Engineer: The target is a HEPN domain-containing protein from Bacteroidota.

Target sequence: MLSVNEQNEYLDKHIPYRLNSLRAWDLYKLRRKAIEYDKEEDQRKCNWQSEYLDPAFEISIVFARALIQFLGLTCRGNQLEYFVSKMNEDVQVWDVIPGKPPYPISNLKNHEKQHLCNLIKMANKATAHMTTKYSTDEEFESLEPGRELIFNMVLEYVDNINTTNLWWLNESRD

Starting binder: GEKELAKKYAEIEREFDSSSSSDGPFSRKFFEEMKEEFQKIRKENPGESLRSFLKKKNLSKEEVEVAFYYLLALLIISFYFS

Computed backbone of the complex, before any changes:
């Protein structure tokens, strides 16, 4: 059982940090567009890509799965299911907000459930293999709705997240 | 719009790759210094957003947008390995 100080650390730091990582998908999409614009650059090895973009994108996918599982959800086969971790060190939403149930699956439409499952499956694949397995535009496009969904689910469902630690919240909501 | 951002992204990416340890604009050194400065300002002003911080620099509108994403990636990696 987490102390009040530990609960506050999740709300102030660990959750906002993982939410921040979800914006790395926007960077990857922008870079894919830049490559399409400048065909000659498709073939070159890029230090920025190998040093920053690929690791940041993989981190964001892993954190997307972590956030889904934090809300008490996982994917088995192609079905979104409730999930209670058996690992003593794992923290789920009811540990941070005592009495909070898992995010209710009944609140999600079928296509939303599939978007979350797609993120979990990609995260499982990414942790098994590094690098270019996300190469098709269709694979990347299939992840974007899930990324937006899990961000909004966490922000709406988890009370008292310290939003001043979201690096973009003081920007226009345009 | 989106075409202009993609074009600017390609220009900055080439500059970053070509200036590995040199003093070109948008070099690795440039982004590392921006990261450290932003983290320092966040201690003094927790409400400072990454985009707002970058808008105070002498950068064009398109440059701010691309720099935002480069710096975001660097910040994610730095926190992940800290």
């Amino acid at each position: 059982m987490l102390s009040v100080n530990e609960q506050n650390e999740y709300l102030d730091k660990h959750i906002p940090y993982r939410l921040n990582s979800l914006r790395a998908w926007d960077l990857y999409k922008l870079r894919r567009k830049a490559i399409e614009y400048d065909k000659e650059e498709d073939q070159r090895k890029c230090n920025w890509q190998s040093e920053y973009l690929d690791p940041a994108f993989e981190i964001s996918i892993v954190f997307a799965r972590a956030l889904i599982q934090f809300l008490g959800l996982t994917c088995r086969g192609n079905q979104l299911e409730y999930f209670v971790s058996k690992m003593n060190e794992d923290v789920q939403v009811w540990d941070v907000i005592p009495g909070k149930p898992p995010y209710p699956i009944s609140n999600l439409k079928n296509h939303e459930k599939q978007h979350l499952c797609n993120l979990i499956k990609m995260a499982n694949k990414a942790t098994a293999h590094m690098t270019t397995k996300y190469s098709t535009d269709e694979e990347f496009e299939s992840l974007e709705p899930g990324r937006e969904l899990i961000f909004n689910m966490v922000l709406e469902y988890v009370d008292n997240i310290n939003t001043t630690n979201l690096w973009w919240l003081n920007e226009s909501r345009d | 719009g989106e075409k202009e951002l993609a074009k600017k992204y390609a220009e900055i990416e080439r500059e970053f790759d070509s200036s590995s340890s040199s003093d070109g604009p948008f070099s690795r050194k440039f982004f590392e210094e921006m990261k450290e400065e932003f983290q320092k300002i966040r201690k003094e002003n927790p409400g400072e957003s990454l985009r707002s911080f970058l808008k105070k620099k002498n950068l064009s509108k398109e440059e701010v947008e691309v720099a935002f994403y480069y710096l975001l990636a660097l910040l994610i990696i730095s926190f992940y390995f800290s």

All structures and binding effects here are predictions, not measurements, and may be mistaken.

The first trial is K3E, in the binder's first helix. What happens?

Analyst: It is expected to make no real difference. The charge reverses, but the binder has no reliable placement on the target with either lysine or glutamate. The starting design remains the parent.

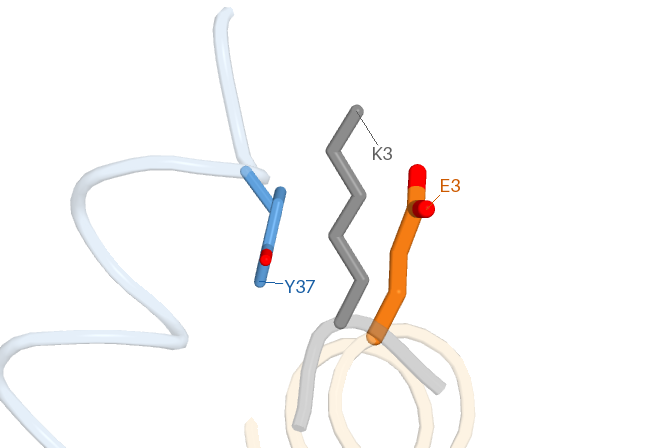
K3E near target Tyr37, with the old side chain in gray, the new one in orange and the target in blue. Only one of the repeated predictions is pictured each time, with dashes for its possible hydrogen bonds; some don't hold up in repeat predictions, and the text doesn't count them.

Engineer: What about Y70M, in the fourth helix?

Analyst: That is expected to help greatly. The binder now settles into a defined position, with Met70 against target Trp48. A slim, flexible methionine may fit beside that indole where a rigid tyrosine ring cannot. This becomes the parent.

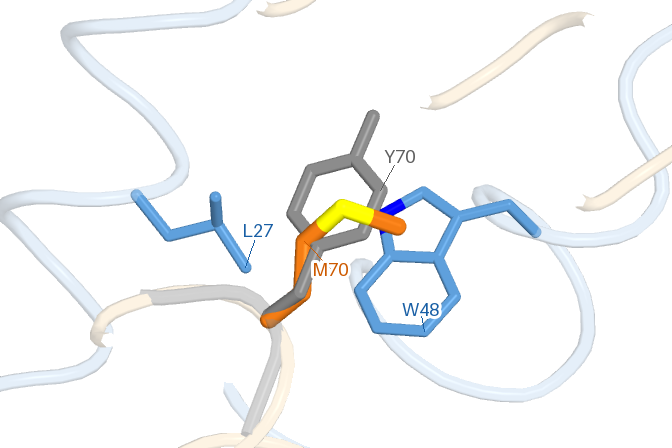
Y70M with target Leu27 and Trp48.

Engineer: Next is Y9L/L74I, in the first and fourth helices.

Analyst: The pair is expected to help, and both edits carry forward. Leu9 keeps the tyrosine's contacts with target Leu27, Leu30 and Arg31 but cannot make its hydrogen bond to Trp48. Ile74, like the leucine, rests on target Trp48 and Tyr52. Elsewhere, binder Glu2 loses a salt bridge to target Lys33, and hydrogen bonds to target Tyr52 disappear. These contacts don't explain the gain.

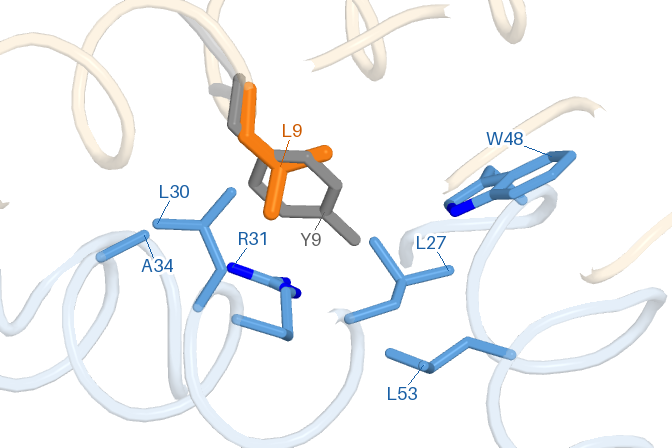
Y9L with target Leu27, Leu30, Arg31 and Trp48.

Engineer: And D17S/L72H, in those same helices?

Analyst: Expect it to hurt badly, so the parent stays. Binder Asp17 forms a salt bridge with target Arg44 and hydrogen bonds to the backbone of Asn47 and Trp48, whereas serine only grazes that region. Binder Glu13 also loses its bridge to Arg44. His72 keeps the leucine's contacts with target Arg23 and Trp167, adding Trp168 and a bond to the Asn20 backbone. I suspect the lost aspartate, though the edits aren't separated.

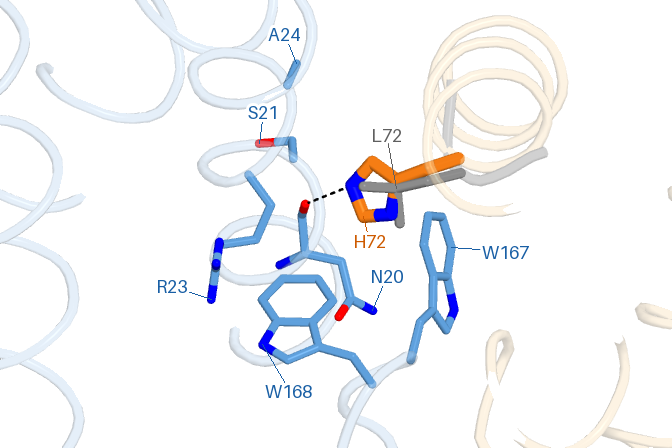
L72H with target Asn20, Arg23, Trp167 and Trp168.

Engineer: How does M70I/A73V/I76W fare, all in the fourth helix?

Analyst: It is expected to hurt severely and is dropped. Ile70 and Val73 still touch target Trp48, adding Leu27 and Tyr52 respectively. Trp76 keeps the isoleucine's neighbors, target Ser21, Ala56 and Ile59, and also reaches Asn20 and Phe63. But binder Leu50 loses its backbone pairing with target Trp167, and binder Ile77 leaves target Pro55. The added bulk may shift the binder out of place.

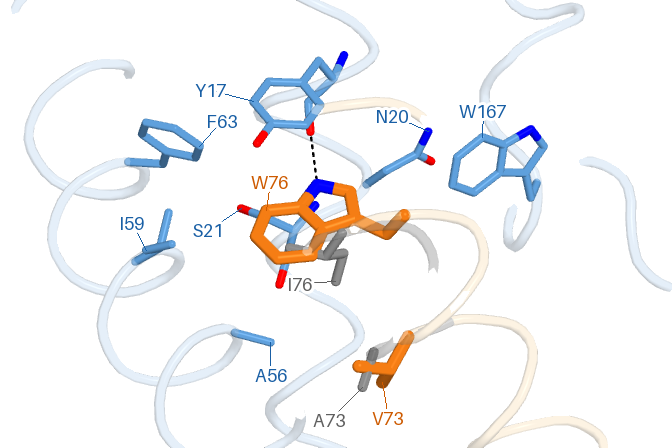
I76W and A73V with target Tyr17, Ser21, Ala56, Ile59 and Phe63.

Engineer: What does D17N do alone?

Analyst: This edit is expected to hurt a great deal, and the parent keeps aspartate. Asparagine has nearly the same shape and preserves the hydrogen bonds to the backbone of target Asn47 and Trp48. Being neutral, it loses the salt bridge to target Arg44, and binder Glu13's bridge goes too. A new one between binder Arg14 and target Asp38 doesn't compensate. The negative charge itself seems to matter.

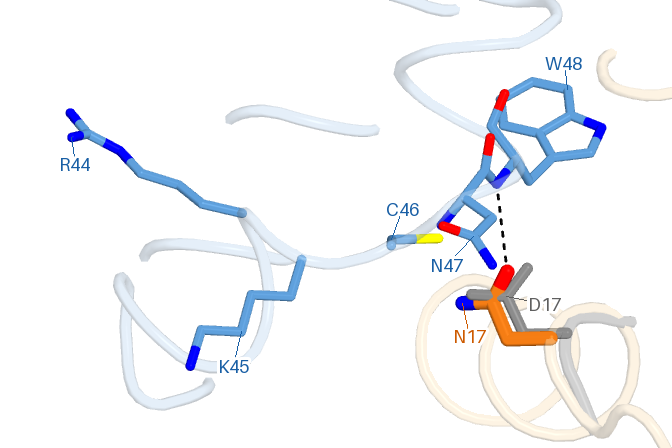
D17N with target Arg44, Cys46, Asn47 and Trp48.

Engineer: Now L5V/M70Y/Y80I, across the first and fourth helices.

Analyst: Together they are expected to hurt heavily, and none is kept. The binder no longer docks reliably. In the parent, Leu5 touches target Leu30, Met70 meets Trp48, and Tyr80 lies against Ile59 and Phe63. The return of Tyr70, present in the unplaced starting design, could be enough, although the smaller side chains at 5 and 80 may contribute.

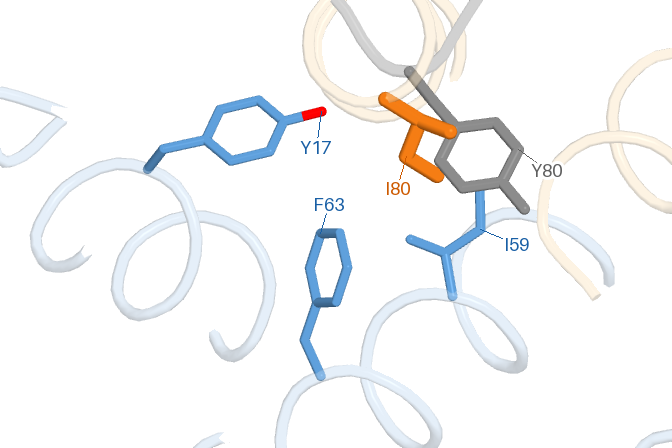
Y80I with target Tyr17, Ile59 and Phe63.

Engineer: What comes of A6L/M70I/I76L, in the same two helices?

Analyst: That set is expected to hurt substantially, leaving the parent unchanged. Leu6 trades the alanine's contact with target Tyr37 for Leu30, while binder Leu9 slips off target Leu27 and Arg31. Leu76 loses target Ile59. Ile70 still meets target Trp48, but it now features in two poorer designs. Its branching may be awkward there, though it is never tested alone.

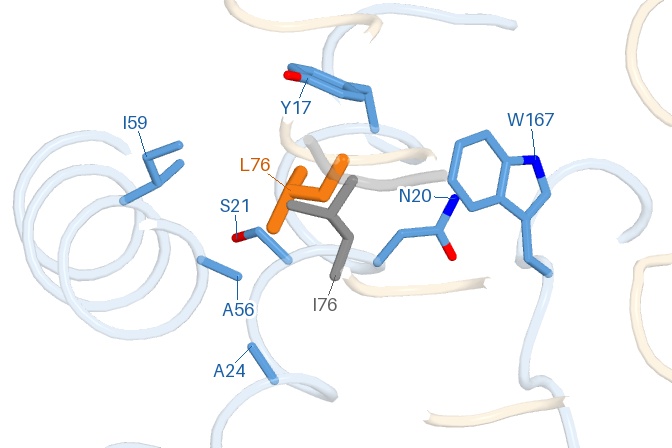
I76L with target Tyr17, Ser21, Ala56 and Ile59.

Engineer: And F68H/L72Y/F79L, along the fourth helix?

Analyst: It is expected to leave binding about level, so the parent stands. His68 exchanges the phenylalanine's contact with target Trp168 for a hydrogen bond to Arg23. Tyr72 retains target Arg23 and Trp167 while reaching Asn20 and Trp168. Leu79, like phenylalanine, touches target Tyr17 and Trp167. This patch may be tolerant, or gains and losses may cancel.

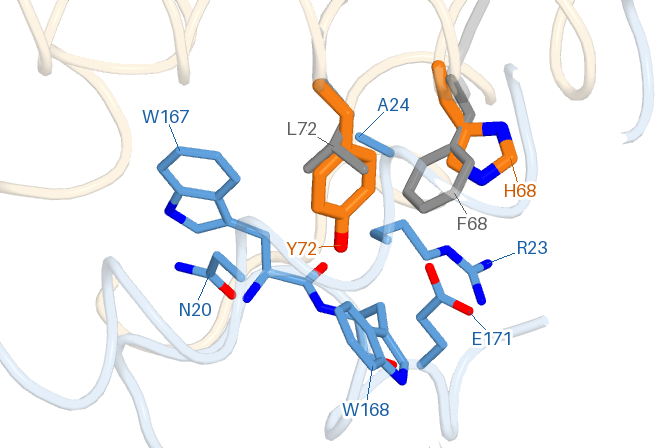
L72Y and F68H with target Asn20, Arg23, Trp167 and Trp168.

Engineer: Take L50I/I77S, in the third and fourth helices.

Analyst: Those are expected to hurt sharply and are discarded. No dependable binding arrangement remains. The parent's Leu50 pairs its backbone with target Trp167, and Ile77 covers target Tyr52, Pro55 and Ala56. Small, polar serine probably suits that hydrophobic surface poorly, while isoleucine's branch near the backbone could disturb position 50.

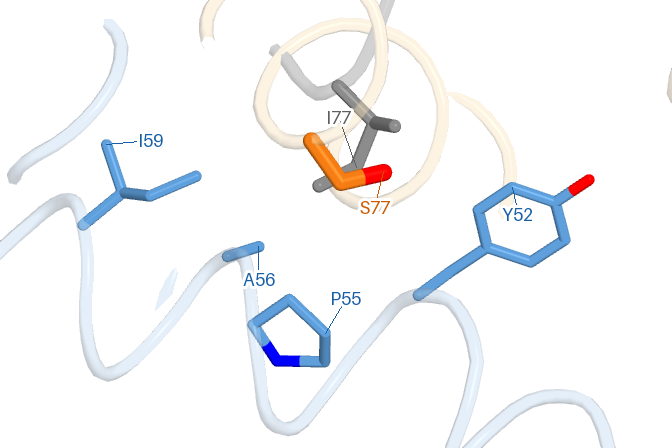
I77S with target Tyr52, Pro55 and Ala56.

Engineer: What about E2Q/D17P/Y80M, in the first and fourth helices?

Analyst: The edits are expected to hurt greatly, with the binder's position becoming uncertain, so none carries forward. The parent's Glu2 touches target Lys33. Proline removes Asp17's charge beside target Arg44 and tends to break helices, while methionine replaces the ring against target Ile59 and Phe63. Given D17N, the change at 17 could suffice.

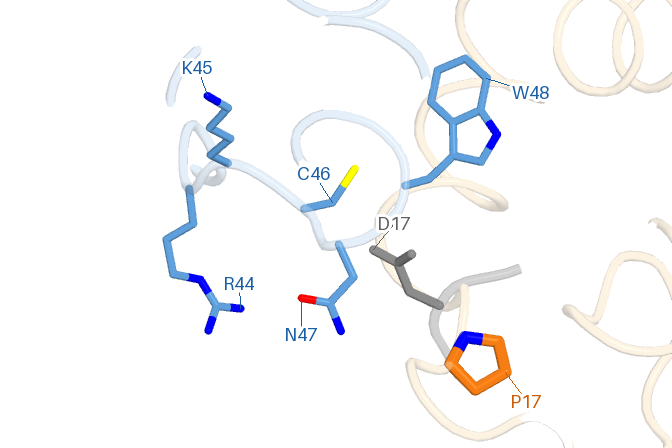
D17P with target Arg44, Asn47 and Trp48.

Engineer: And D17T/R28F/I74Q, spanning the first, second and fourth helices?

Analyst: This is expected to hurt badly too, and the parent holds. The binder finds no clear position. Thr17 lacks the charge to pair with target Arg44, and Phe28 cannot replace the arginine's salt bridge to target Glu51. Gln74 puts a polar amide where isoleucine meets target Trp48 and Tyr52. Any of these could contribute.

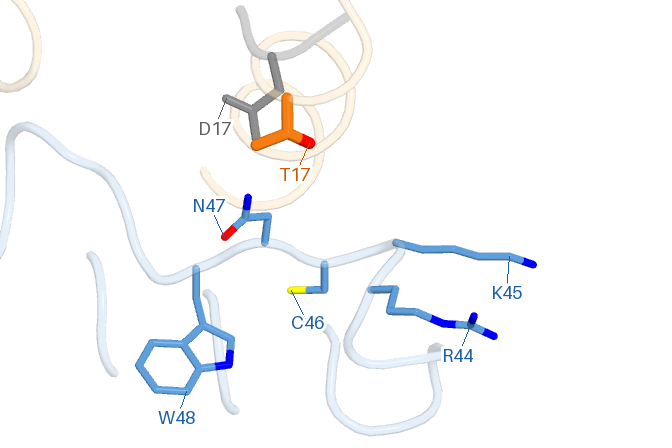
D17T with target Arg44, Asn47 and Trp48.

Engineer: What does L9Y do by itself?

Analyst: Little change is expected, and the parent keeps leucine. Tyrosine touches the same target Leu27, Leu30 and Arg31 and restores the hydrogen bond to Trp48. Binder Glu2 regains its salt bridge to target Lys33. Since either residue serves at 9, the earlier gain from Y9L/L74I probably comes from Ile74.

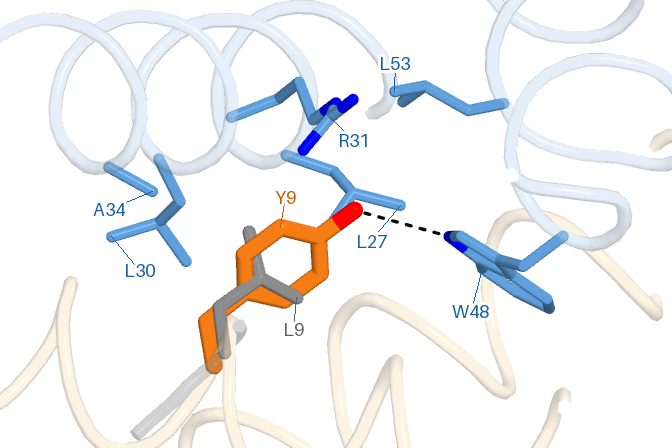
L9Y with target Leu27, Leu30, Arg31 and Trp48.

Engineer: Next is A10L/R42K/I77V, in the first, second and fourth helices.

Analyst: These are expected to help, giving a new parent. Leu10 keeps the alanine's contact with target Glu41 and extends to Ala34. Lys42 preserves the arginine's hydrogen bond to the target Thr164 backbone, and Val77 still covers target Tyr52, Pro55 and Ala56. Binder Glu13 gains a hydrogen bond to target Trp48 and no longer crowds the like-charged Glu41. Better filling and less repulsion are plausible reasons, but no single edit can take credit.

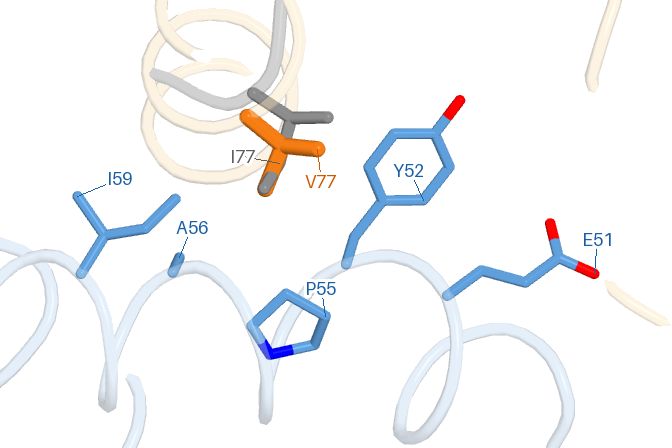
I77V with target Tyr52, Pro55 and Ala56.

Engineer: How about L75I/V77I/Y80S, in the fourth helix?

Analyst: The combination is expected to hurt and is not kept. Ile75 still touches target Trp167, and Ile77 has the valine's neighbors. Ser80, however, only skims target Tyr17, Ile59 and Phe63, losing the tyrosine's packing and its backbone hydrogen bond to Tyr17. Binder Glu13 also loses its bond to target Trp48. The missing ring is the likeliest cause.

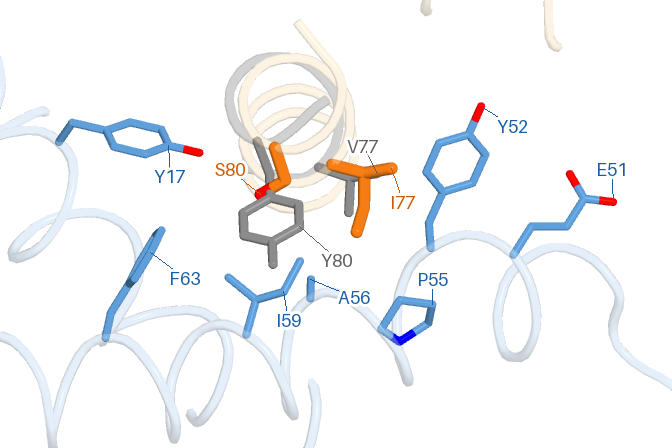
V77I and Y80S with target Tyr17, Tyr52, Pro55, Ile59 and Phe63.

Engineer: And L9Y/S21N/Y69L, in the first helix, a loop and the fourth helix?

Analyst: That is expected to help, and all three edits carry forward. Tyr9 again bonds to target Trp48, while binder Glu13 loses its own bond to it and returns near target Glu41. Binder position 21 has no lasting target contact as serine or asparagine. Leu69, like tyrosine, sits against target Asp26 and Leu27. L9Y alone was neutral on the previous parent, so the other edits may matter, but the contacts don't show how.

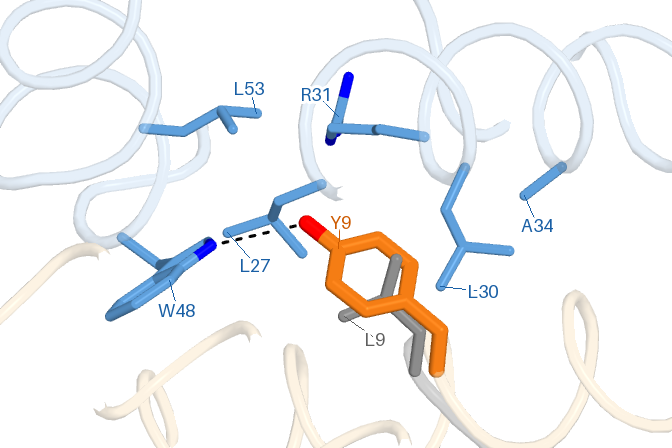
L9Y with target Leu27, Leu30, Arg31 and Trp48.

Engineer: Which design is best overall?

Analyst: This last one, predicted to bind far better than the start. It carries A10L/S21N/R42K/Y69L/Y70M/L74I/I77V, with the original Tyr9 restored.

Final binder: GEKELAKKYLEIEREFDSSSNSDGPFSRKFFEEMKEEFQKIKKENPGESLRSFLKKKNLSKEEVEVAFLMLLAILIVSFYFS

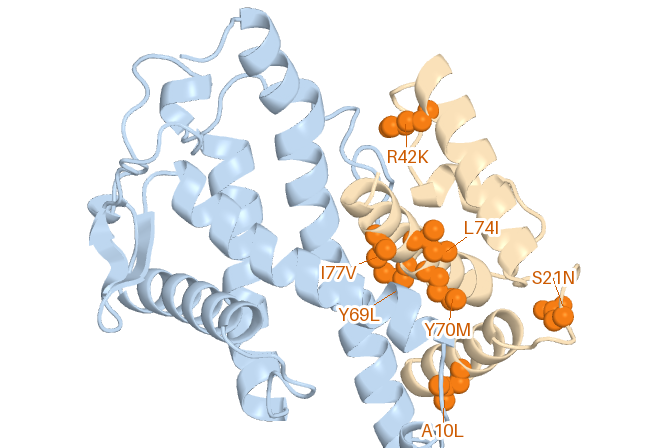
The final complex, with the target in pale blue, the binder in pale orange and side chains that differ from the start as orange spheres.

Engineer: What does this target want from a binder?

Analyst: The predictions favor hydrophobic side chains around target Trp48 and Tyr52, especially flexible Met70 and branched Ile74 on the binder. They also favor negatively charged binder Asp17 facing target Arg44. Binder position 9 takes leucine or tyrosine against target Leu27 and Leu30.

With less certainty, since these edits come in groups, they favor binder Ile76 by target Ala56 and Ile59, valine or isoleucine at 77 over target Pro55, and the Tyr80 ring against target Ile59 and Phe63. Binder Leu50, Leu72, Leu75 and Phe79 surround target Trp167, with some apparent freedom at 72 and 79.

The clearest things to avoid are tyrosine at binder position 70 and a neutral residue at 17. Extra bulk at 73 and 76, and polar replacements at 74, 77 or 80, also appear only in designs predicted to bind worse.